Client: The target is the TnpV protein from Enterococcus: MLELLSLKCLRKCCNISTRFTKNYKKRRKKIMNTPLLQMSNQKEFDQPLQDYGMIAKEYLKENYPFQYTNLMTEGDLMKYLHNLQECAINQEMNLEQQALKVNPYPNTENSLQLANHLKVIQSQVMEQVILEIQSQIDNP

The starting minibinder is: SLEERIEELKERFVEAAGEGNREALYNVIREMQKVKRTLGEEDPEVLIKLYDALEEEDFEKAKEEFEEYA

Predicted starting complex, target first:
């Protein structure tokens, strides 16, 4: 079995992003006098969520409905989810590189065998990243 | 009175929904949420259904969910 990075790596990345998010929210409230709508008002957070972001959204909505609605009401939900998604994508890259160090590509020219090796590693990494997203939402 | 505030918000929601005025709808929801917090009657599950209806731009469903939320 691959030895994956600890949950502390993703947690550390997300904690930095969470602190930035809190400071951004504080400044935004100070500047704006109108109710905050976050559905399409900020360009960096107008983009659709990708897979990890949607997984985080559904997990938060199902397990933490009060937090979900509070983030939505304050206009911070998409910012929160995009930060988690960015951290998750970076962690995926790190875990994939580490997994390939532990389980290198076989010495072959068979492209199907090489593709299958990568597919197995990517599946294991994705499963681990999803657990880390859930752990970060559980223990922010 | 708080009852008069709730009825005012219901009227504003129906009017904004008929106009498709998303900003006004979110403002009404925010104000109703404050009322619900004051009463200790928060219900995030209904509020999630309301937000989902608004994301789908289903204003008839949004009106039904707001009546349930209020």
């Amino acid at each position: 079995m691959l030895e994956l990075l600890s949950l502390k790596c993703l947690r550390k990345c997300c904690n930095i992003s969470t602190r930035f998010t809190k400071n951004y929210k504080k400044r935004r409230k100070k500047i704006m006098n109108t109710p905050l709508l976050q559905m399409s008002n900020q360009k960096e957070f107008d983009q659709p969520l990708q897979d990890y972001g949607m997984i985080a959204k559904e997990y938060l909505k199902e397990n933490y409905p009060f937090q979900y609605t509070n983030l939505m009401t304050e206009g911070d939900l998409m910012k929160y989810l995009h930060n988690l998604q960015e951290c998750a994508i970076n962690q995926e890259m790190n875990l994939e590189q580490q997994a390939l160090k532990v389980n290198p590509y076989p010495n072959t020219e068979n492209s199907l065998q090489l593709a299958n090796h990568l597919k197995v590693i990517q599946s294991q990494v994705m499963e681990q990243v999803i657990l880390e997203i859930q752990s970060q939402i559980d223990n922010p | 009175s708080l009852e008069e505030r709730i009825e005012e918000l219901k009227e504003r929601f129906v009017e904004a929904a008929g106009e498709g005025n998303r900003e006004a709808l979110y403002n009404v929801i925010r104000e109703m949420q404050k009322v619900k917090r004051t009463l200790g009657e928060e219900d995030p599950e209904v509020l999630i259904k309301l937000y989902d209806a608004l994301e789908e731009e289903d204003f008839e469903k949004a009106k039904e969910e707001f009546e349930e939320y209020a």

Consultant: Every structure and effect here is predicted, and none rests on a binding measurement.

Client: What do R22W and R37T, both in the binder's second helix, do?

Consultant: Predicted stability stays about the same, so the parent sequence stands. Arg22 has no steady contact, while Trp22 rests against the target's Pro35. Thr37 loses the hydrogen bond from Arg37 to the target's Asn70. The binder shifts, and its Tyr26 hydrogen-bonds to the backbone of the target's Thr73. The gains and the loss may cancel.

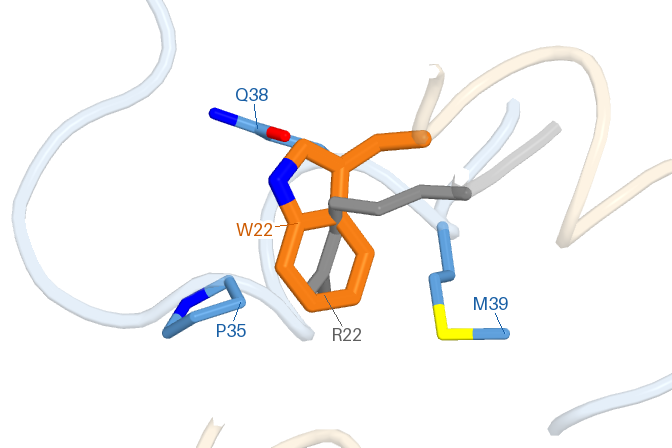
R22W near the target's Pro35, Gln38 and Met39, with the old side chain gray, the new one orange and target residues blue. Throughout, dashed lines are the polar contacts of just the one model drawn; some don't hold up in repeat predictions, and the text doesn't count them.

Client: What about E23W with Y26W, in the same helix?

Consultant: This variant is predicted to destabilize the complex and is dropped. Neither Glu23 nor Tyr26 steadily touches the target in the parent sequence, and with both tryptophans the binder has no reliable placement. Their bulk may be hard to accommodate, but no lost contact explains the result.

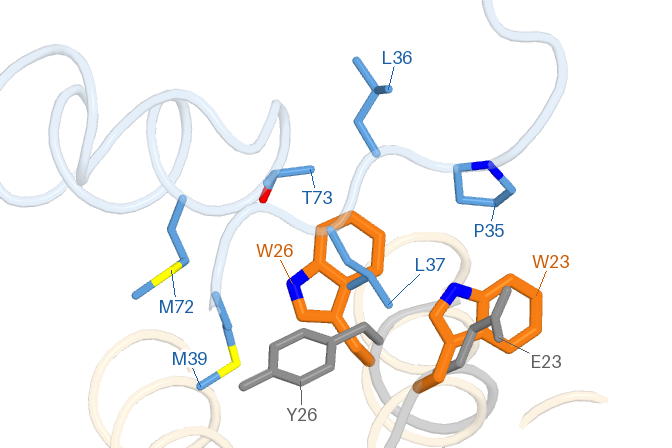
E23W and Y26W laid onto the parent's pose, near the target's Pro35, Met39, Met72 and Thr73.

Client: And R22Y with E23F?

Consultant: The pair is predicted to destabilize the complex severely, so it is set aside. Two charged residues without steady contacts become aromatic, and the binding position turns uncertain. Since the variant with Trp22 is tolerated, I suspect the ring at position 23, though that substitution is never made alone.

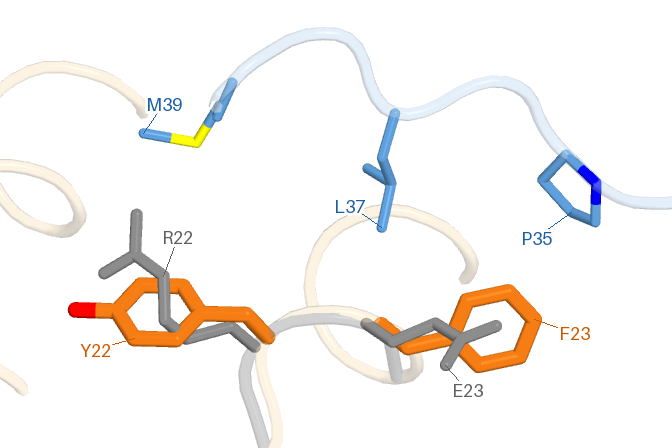
R22Y and E23F laid onto the parent's pose, near the target's Pro35, Leu37 and Met39.

Client: How does E23M fare alongside R37H?

Consultant: They are predicted to destabilize the complex, and neither is kept. Met23 only grazes the target's Met39, while His37 trades the hydrogen bond to Asn70 for contact with the target's Met32. The binder moves, bringing its Glu31 against the target's Leu36 and its Lys34 into a hydrogen bond with the backbone of the target's Thr34. This other stretch of the target seems to offer a poorer hold.

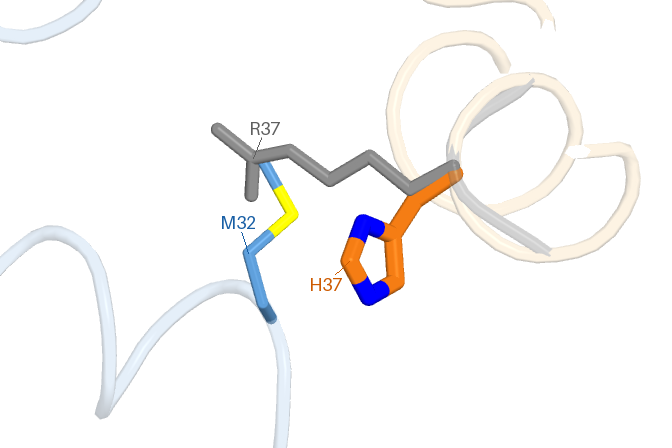
R37H beside the target's Met32, with the old binder laid onto the new pose.

Client: What happens with P44F, in the binder's third helix?

Consultant: On its own it is predicted to destabilize the complex greatly, so Pro44 stays. The proline nestles against the target's Pro65 and Phe66, whereas phenylalanine leaves no dependable binding arrangement. Both are nonpolar, so shape probably matters: proline's compact ring may fit where a larger one cannot, and its rigid backbone may help start the helix.

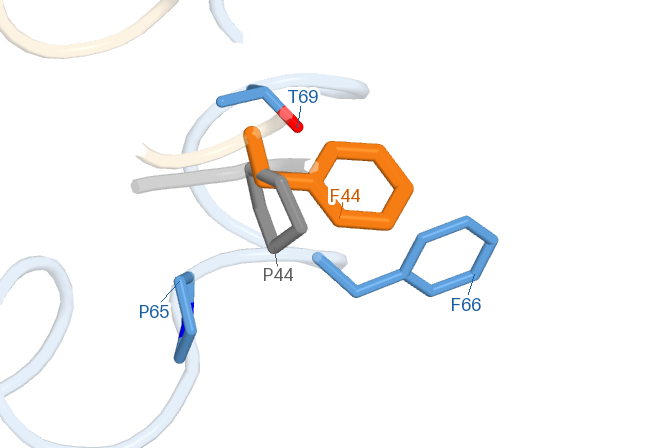
P44F beside the target's Pro65, Phe66 and Thr69.

Client: Further along that helix, what of Y51T with E55I?

Consultant: Predicted stability hardly changes, and the parent sequence remains. Tyr51 touches the target's Met72 and hydrogen-bonds to Thr73. The smaller Thr51 touches Tyr68 and Met72 and bonds to Thr69 instead. Ile55 exchanges Glu55's salt bridge with the target's Lys57 for contact with Met72.

The binder also shifts: its Tyr26 meets Met72 and Thr73 and its Leu47 meets Phe66, while its Gln33 lets go of Thr73 and its Arg37 of Asn70. New packing apparently offsets the lost polar contacts.

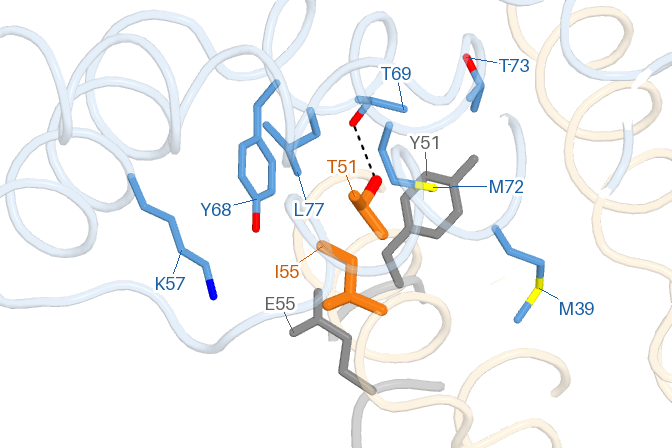
Y51T and E55I near the target's Lys57, Tyr68, Thr69, Met72 and Thr73.

Client: What do L2S and Q33L do together?

Consultant: They are predicted to stabilize the complex, and this variant becomes the parent sequence. Position 2, in the first helix, has no steady target contact either way. In the second helix, Leu33 still lies against the target's Thr73 but lacks Gln33's hydrogen bond to it. The binder's Glu55 also gains contact with Met72. Leucine may suit threonine's methyl group, although neither substitution can take the credit alone.

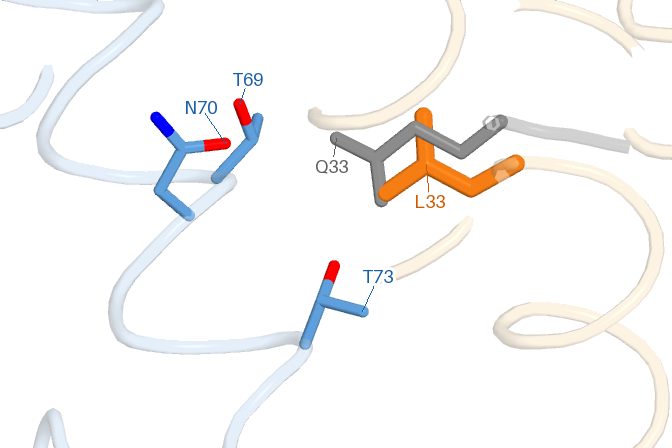
Q33L beside the target's Thr69, Asn70 and Thr73.

Client: From there, what about L33K with V46T?

Consultant: This variant is predicted to stabilize the complex further and takes over as the parent sequence. Lysine's hydrocarbon stem preserves the contact with the target's Thr73, and its amino group adds a hydrogen bond to Asn70. Meanwhile the binder's Arg37 loses its own bond to Asn70, and Glu55 leaves Met72. Position 46, in the third helix, has no steady target contact as valine or threonine. Lysine's double role is a plausible reason for the gain, but Thr46 could contribute indirectly.

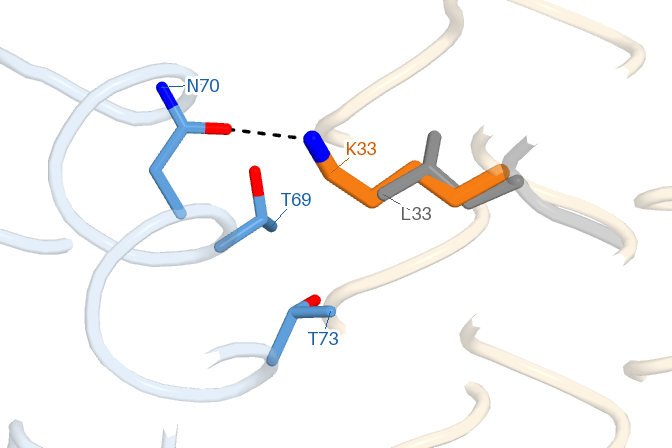
L33K beside the target's Thr69, Asn70 and Thr73.

Client: How do Y26R and E55H turn out?

Consultant: They are predicted to destabilize the complex sharply and are discarded. Where Tyr26 has no steady contact, Arg26 reaches the target's Leu37 and Gln38, and the binder shifts. His55 loses the salt bridge to Lys57 and finds no replacement. That loss may matter, yet the variant with Ile55 holds its ground without the bridge, so the displacement or the lack of compensating packing may also count.

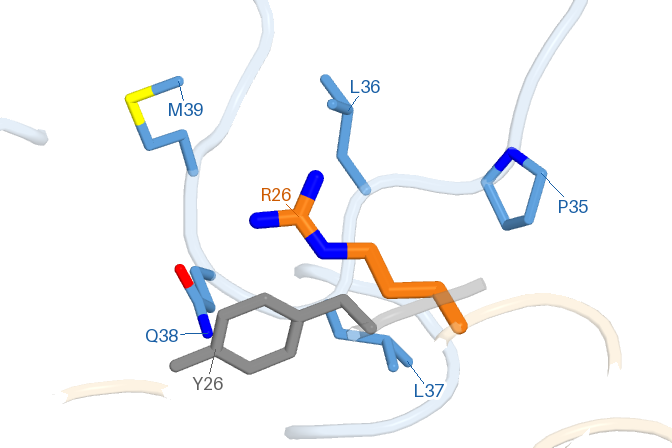
Y26R near the target's Pro35, Leu36, Leu37, Gln38 and Met39.

Client: What does Y51L do alone?

Consultant: Leucine here is predicted to stabilize the complex, giving a new parent sequence. Tyrosine's hydrogen bond to the target's Thr73 disappears, but Leu51 fits against Thr69, Met72 and Thr73. The binder's Tyr26 now touches Thr73, and its Glu55 returns to Met72. With no other substitution involved, the gain belongs to Leu51. A smaller, branched side chain probably matches the methionine and the threonine methyl groups better and lets neighboring residues settle in.

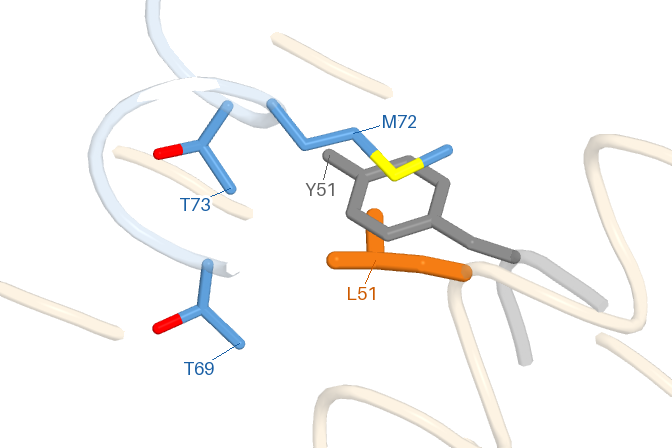
Y51L beside the target's Thr69, Met72 and Thr73.

Client: And E57G with A70V, in the binder's loop regions?

Consultant: Predicted stability is essentially unchanged, and they are not adopted. Neither position steadily contacts the target before or after. The binder's Lys33 loses its packing against Thr73, with little apparent cost.

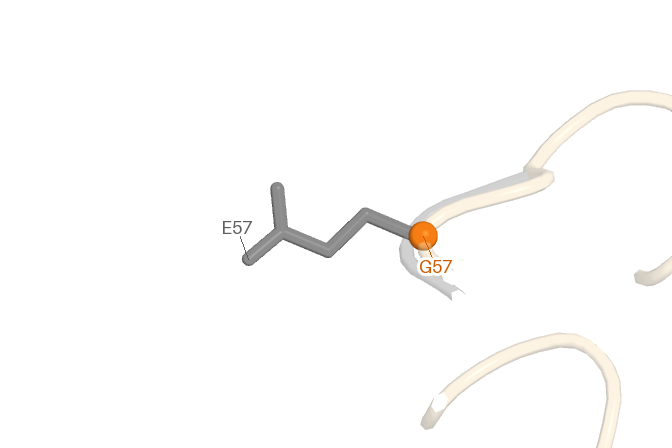
E57G, with no target residue close enough to be drawn.

Client: What comes of R30H with I48Y?

Consultant: Together they are predicted to destabilize the complex markedly, so both are left behind. In the parent sequence, Arg30 of the second helix lies against the target's Thr73 and hydrogen-bonds to its backbone. Ile48 of the third helix sits among the target's Lys61, Pro65, Tyr68 and Thr69. The variant has no trustworthy placement. Histidine may be too short to reach and tyrosine too large to fit, but their effects cannot be separated.

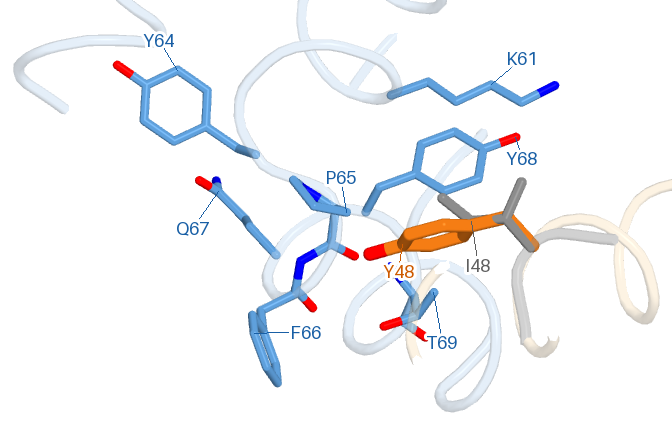
I48Y laid onto the parent's pose, near the target's Lys61, Pro65, Tyr68 and Thr69.

Client: What about I29L with K33L, in the second helix?

Consultant: This combination is predicted to destabilize the complex greatly, and the parent sequence stays. Ile29 brushes the target's Thr73, while Leu29 has no steady contact. Leu33 only skims Asn70 and Thr73, without lysine's hydrogen bond. The binder's Arg37 regains its bond to Asn70, but Tyr26 and Leu51 both come away from Thr73. Leu33 appears in an earlier stabilizing variant, so the trouble may lie in Leu29 or in how leucine at 33 suits the altered surroundings.

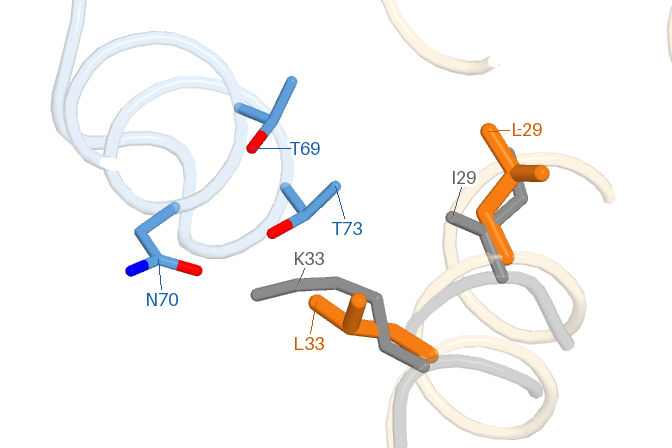
I29L and K33L near the target's Thr69, Asn70 and Thr73.

Client: Does L25M, in that same helix, change anything?

Consultant: The complex is predicted to be about as stable as before, and Leu25 is retained. Neither side chain has a steady target contact, which fits a mild exchange of similarly sized nonpolar residues.

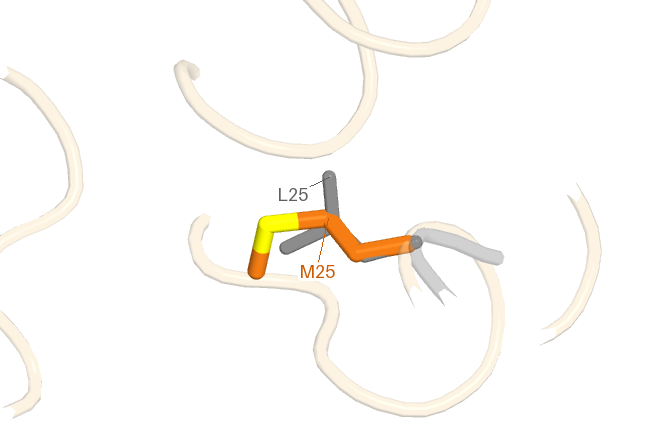
L25M, with no target residue close enough to be drawn.

Client: How about I48E with A53L, in the third helix?

Consultant: These are predicted to destabilize the complex severely and are not kept. Ile48's contacts with the target's Lys61, Pro65, Tyr68 and Thr69 give way to an uncertain binding position. Even with Lys61 nearby, glutamate probably suits this largely nonpolar patch poorly. Ala53 has no steady target contact, but a larger leucine there could disturb the binder's own packing.

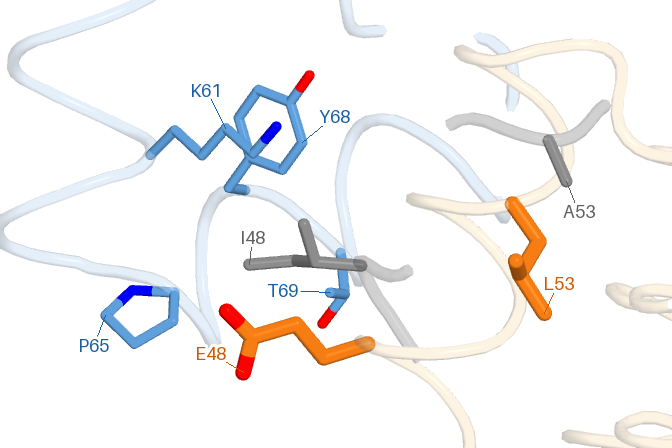
I48E and A53L, shown with the target's Lys61, Pro65, Tyr68 and Thr69.

Client: And K33P with P44F?

Consultant: The pair is predicted to destabilize the complex heavily, so the parent sequence holds. It replaces both Lys33, which engages the target's Asn70 and Thr73, and Pro44, which meets Pro65 and Phe66, and no reliable arrangement emerges. Proline within the second helix probably distorts it, though P44F alone already causes a large predicted loss.

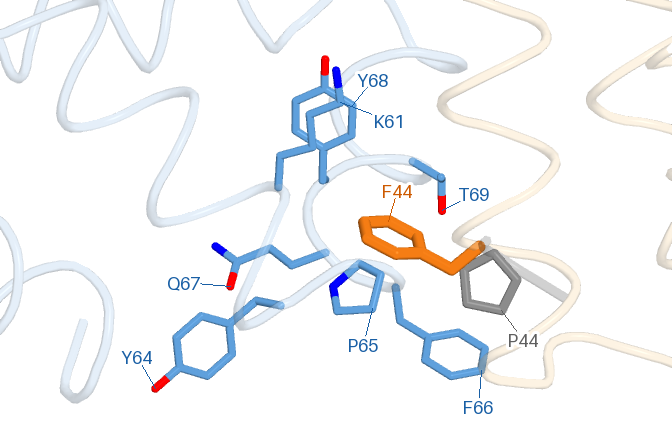
P44F laid onto the parent's pose, near the target's Tyr64, Pro65, Phe66 and Thr69.

Client: Which design is best overall?

Consultant: The one carrying L2S, Q33K, V46T and Y51L. It is predicted to form a far more stable complex than the starting design, with a confidently modelled interface. Its sequence is: SSEERIEELKERFVEAAGEGNREALYNVIREMKKVKRTLGEEDPETLIKLLDALEEEDFEKAKEEFEEYA

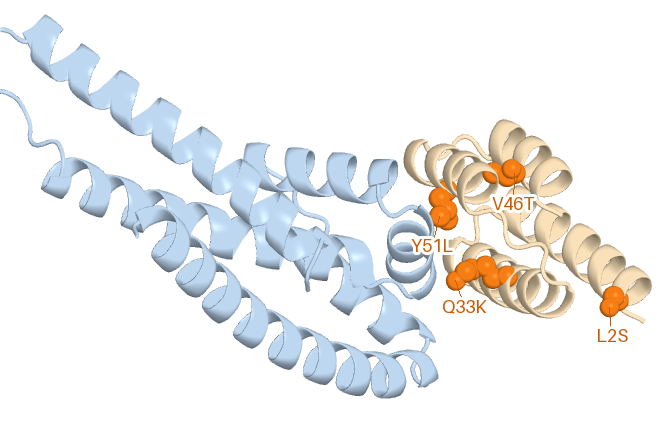
The whole final complex, with the target pale blue, the binder pale orange and side chains that differ from the start as orange spheres.

Client: What does this target want from a binder?

Consultant: The predictions favor compact nonpolar side chains along the binder's third helix, facing the target's helical surface from Lys61 to Thr73. Pro44 meets Pro65 and Phe66, Leu47 meets Thr69, and Ile48 sits among Lys61, Pro65, Tyr68 and Thr69. Position 51 does better with leucine than tyrosine against Thr69, Met72 and Thr73.

Around that core, the favored design has acidic binder residues: Asp52 pairs with the target's Lys61, Glu55 with Lys57, and Glu42 lies against Phe66. From the second helix, Tyr26 touches Thr73, while the long Arg30 and Lys33 both pack against it and hydrogen-bond to its backbone and to Asn70, respectively.

The clearest thing to avoid is phenylalanine at binder position 44. With less certainty, because they come in pairs, the predictions also disfavor tyrosine or glutamate at 48, large hydrophobic residues at 23, proline at 33 and disturbance of the packing around Thr73. New contacts with the target's Met32 to Met39 stretch bring no predicted gain in any variant that makes them.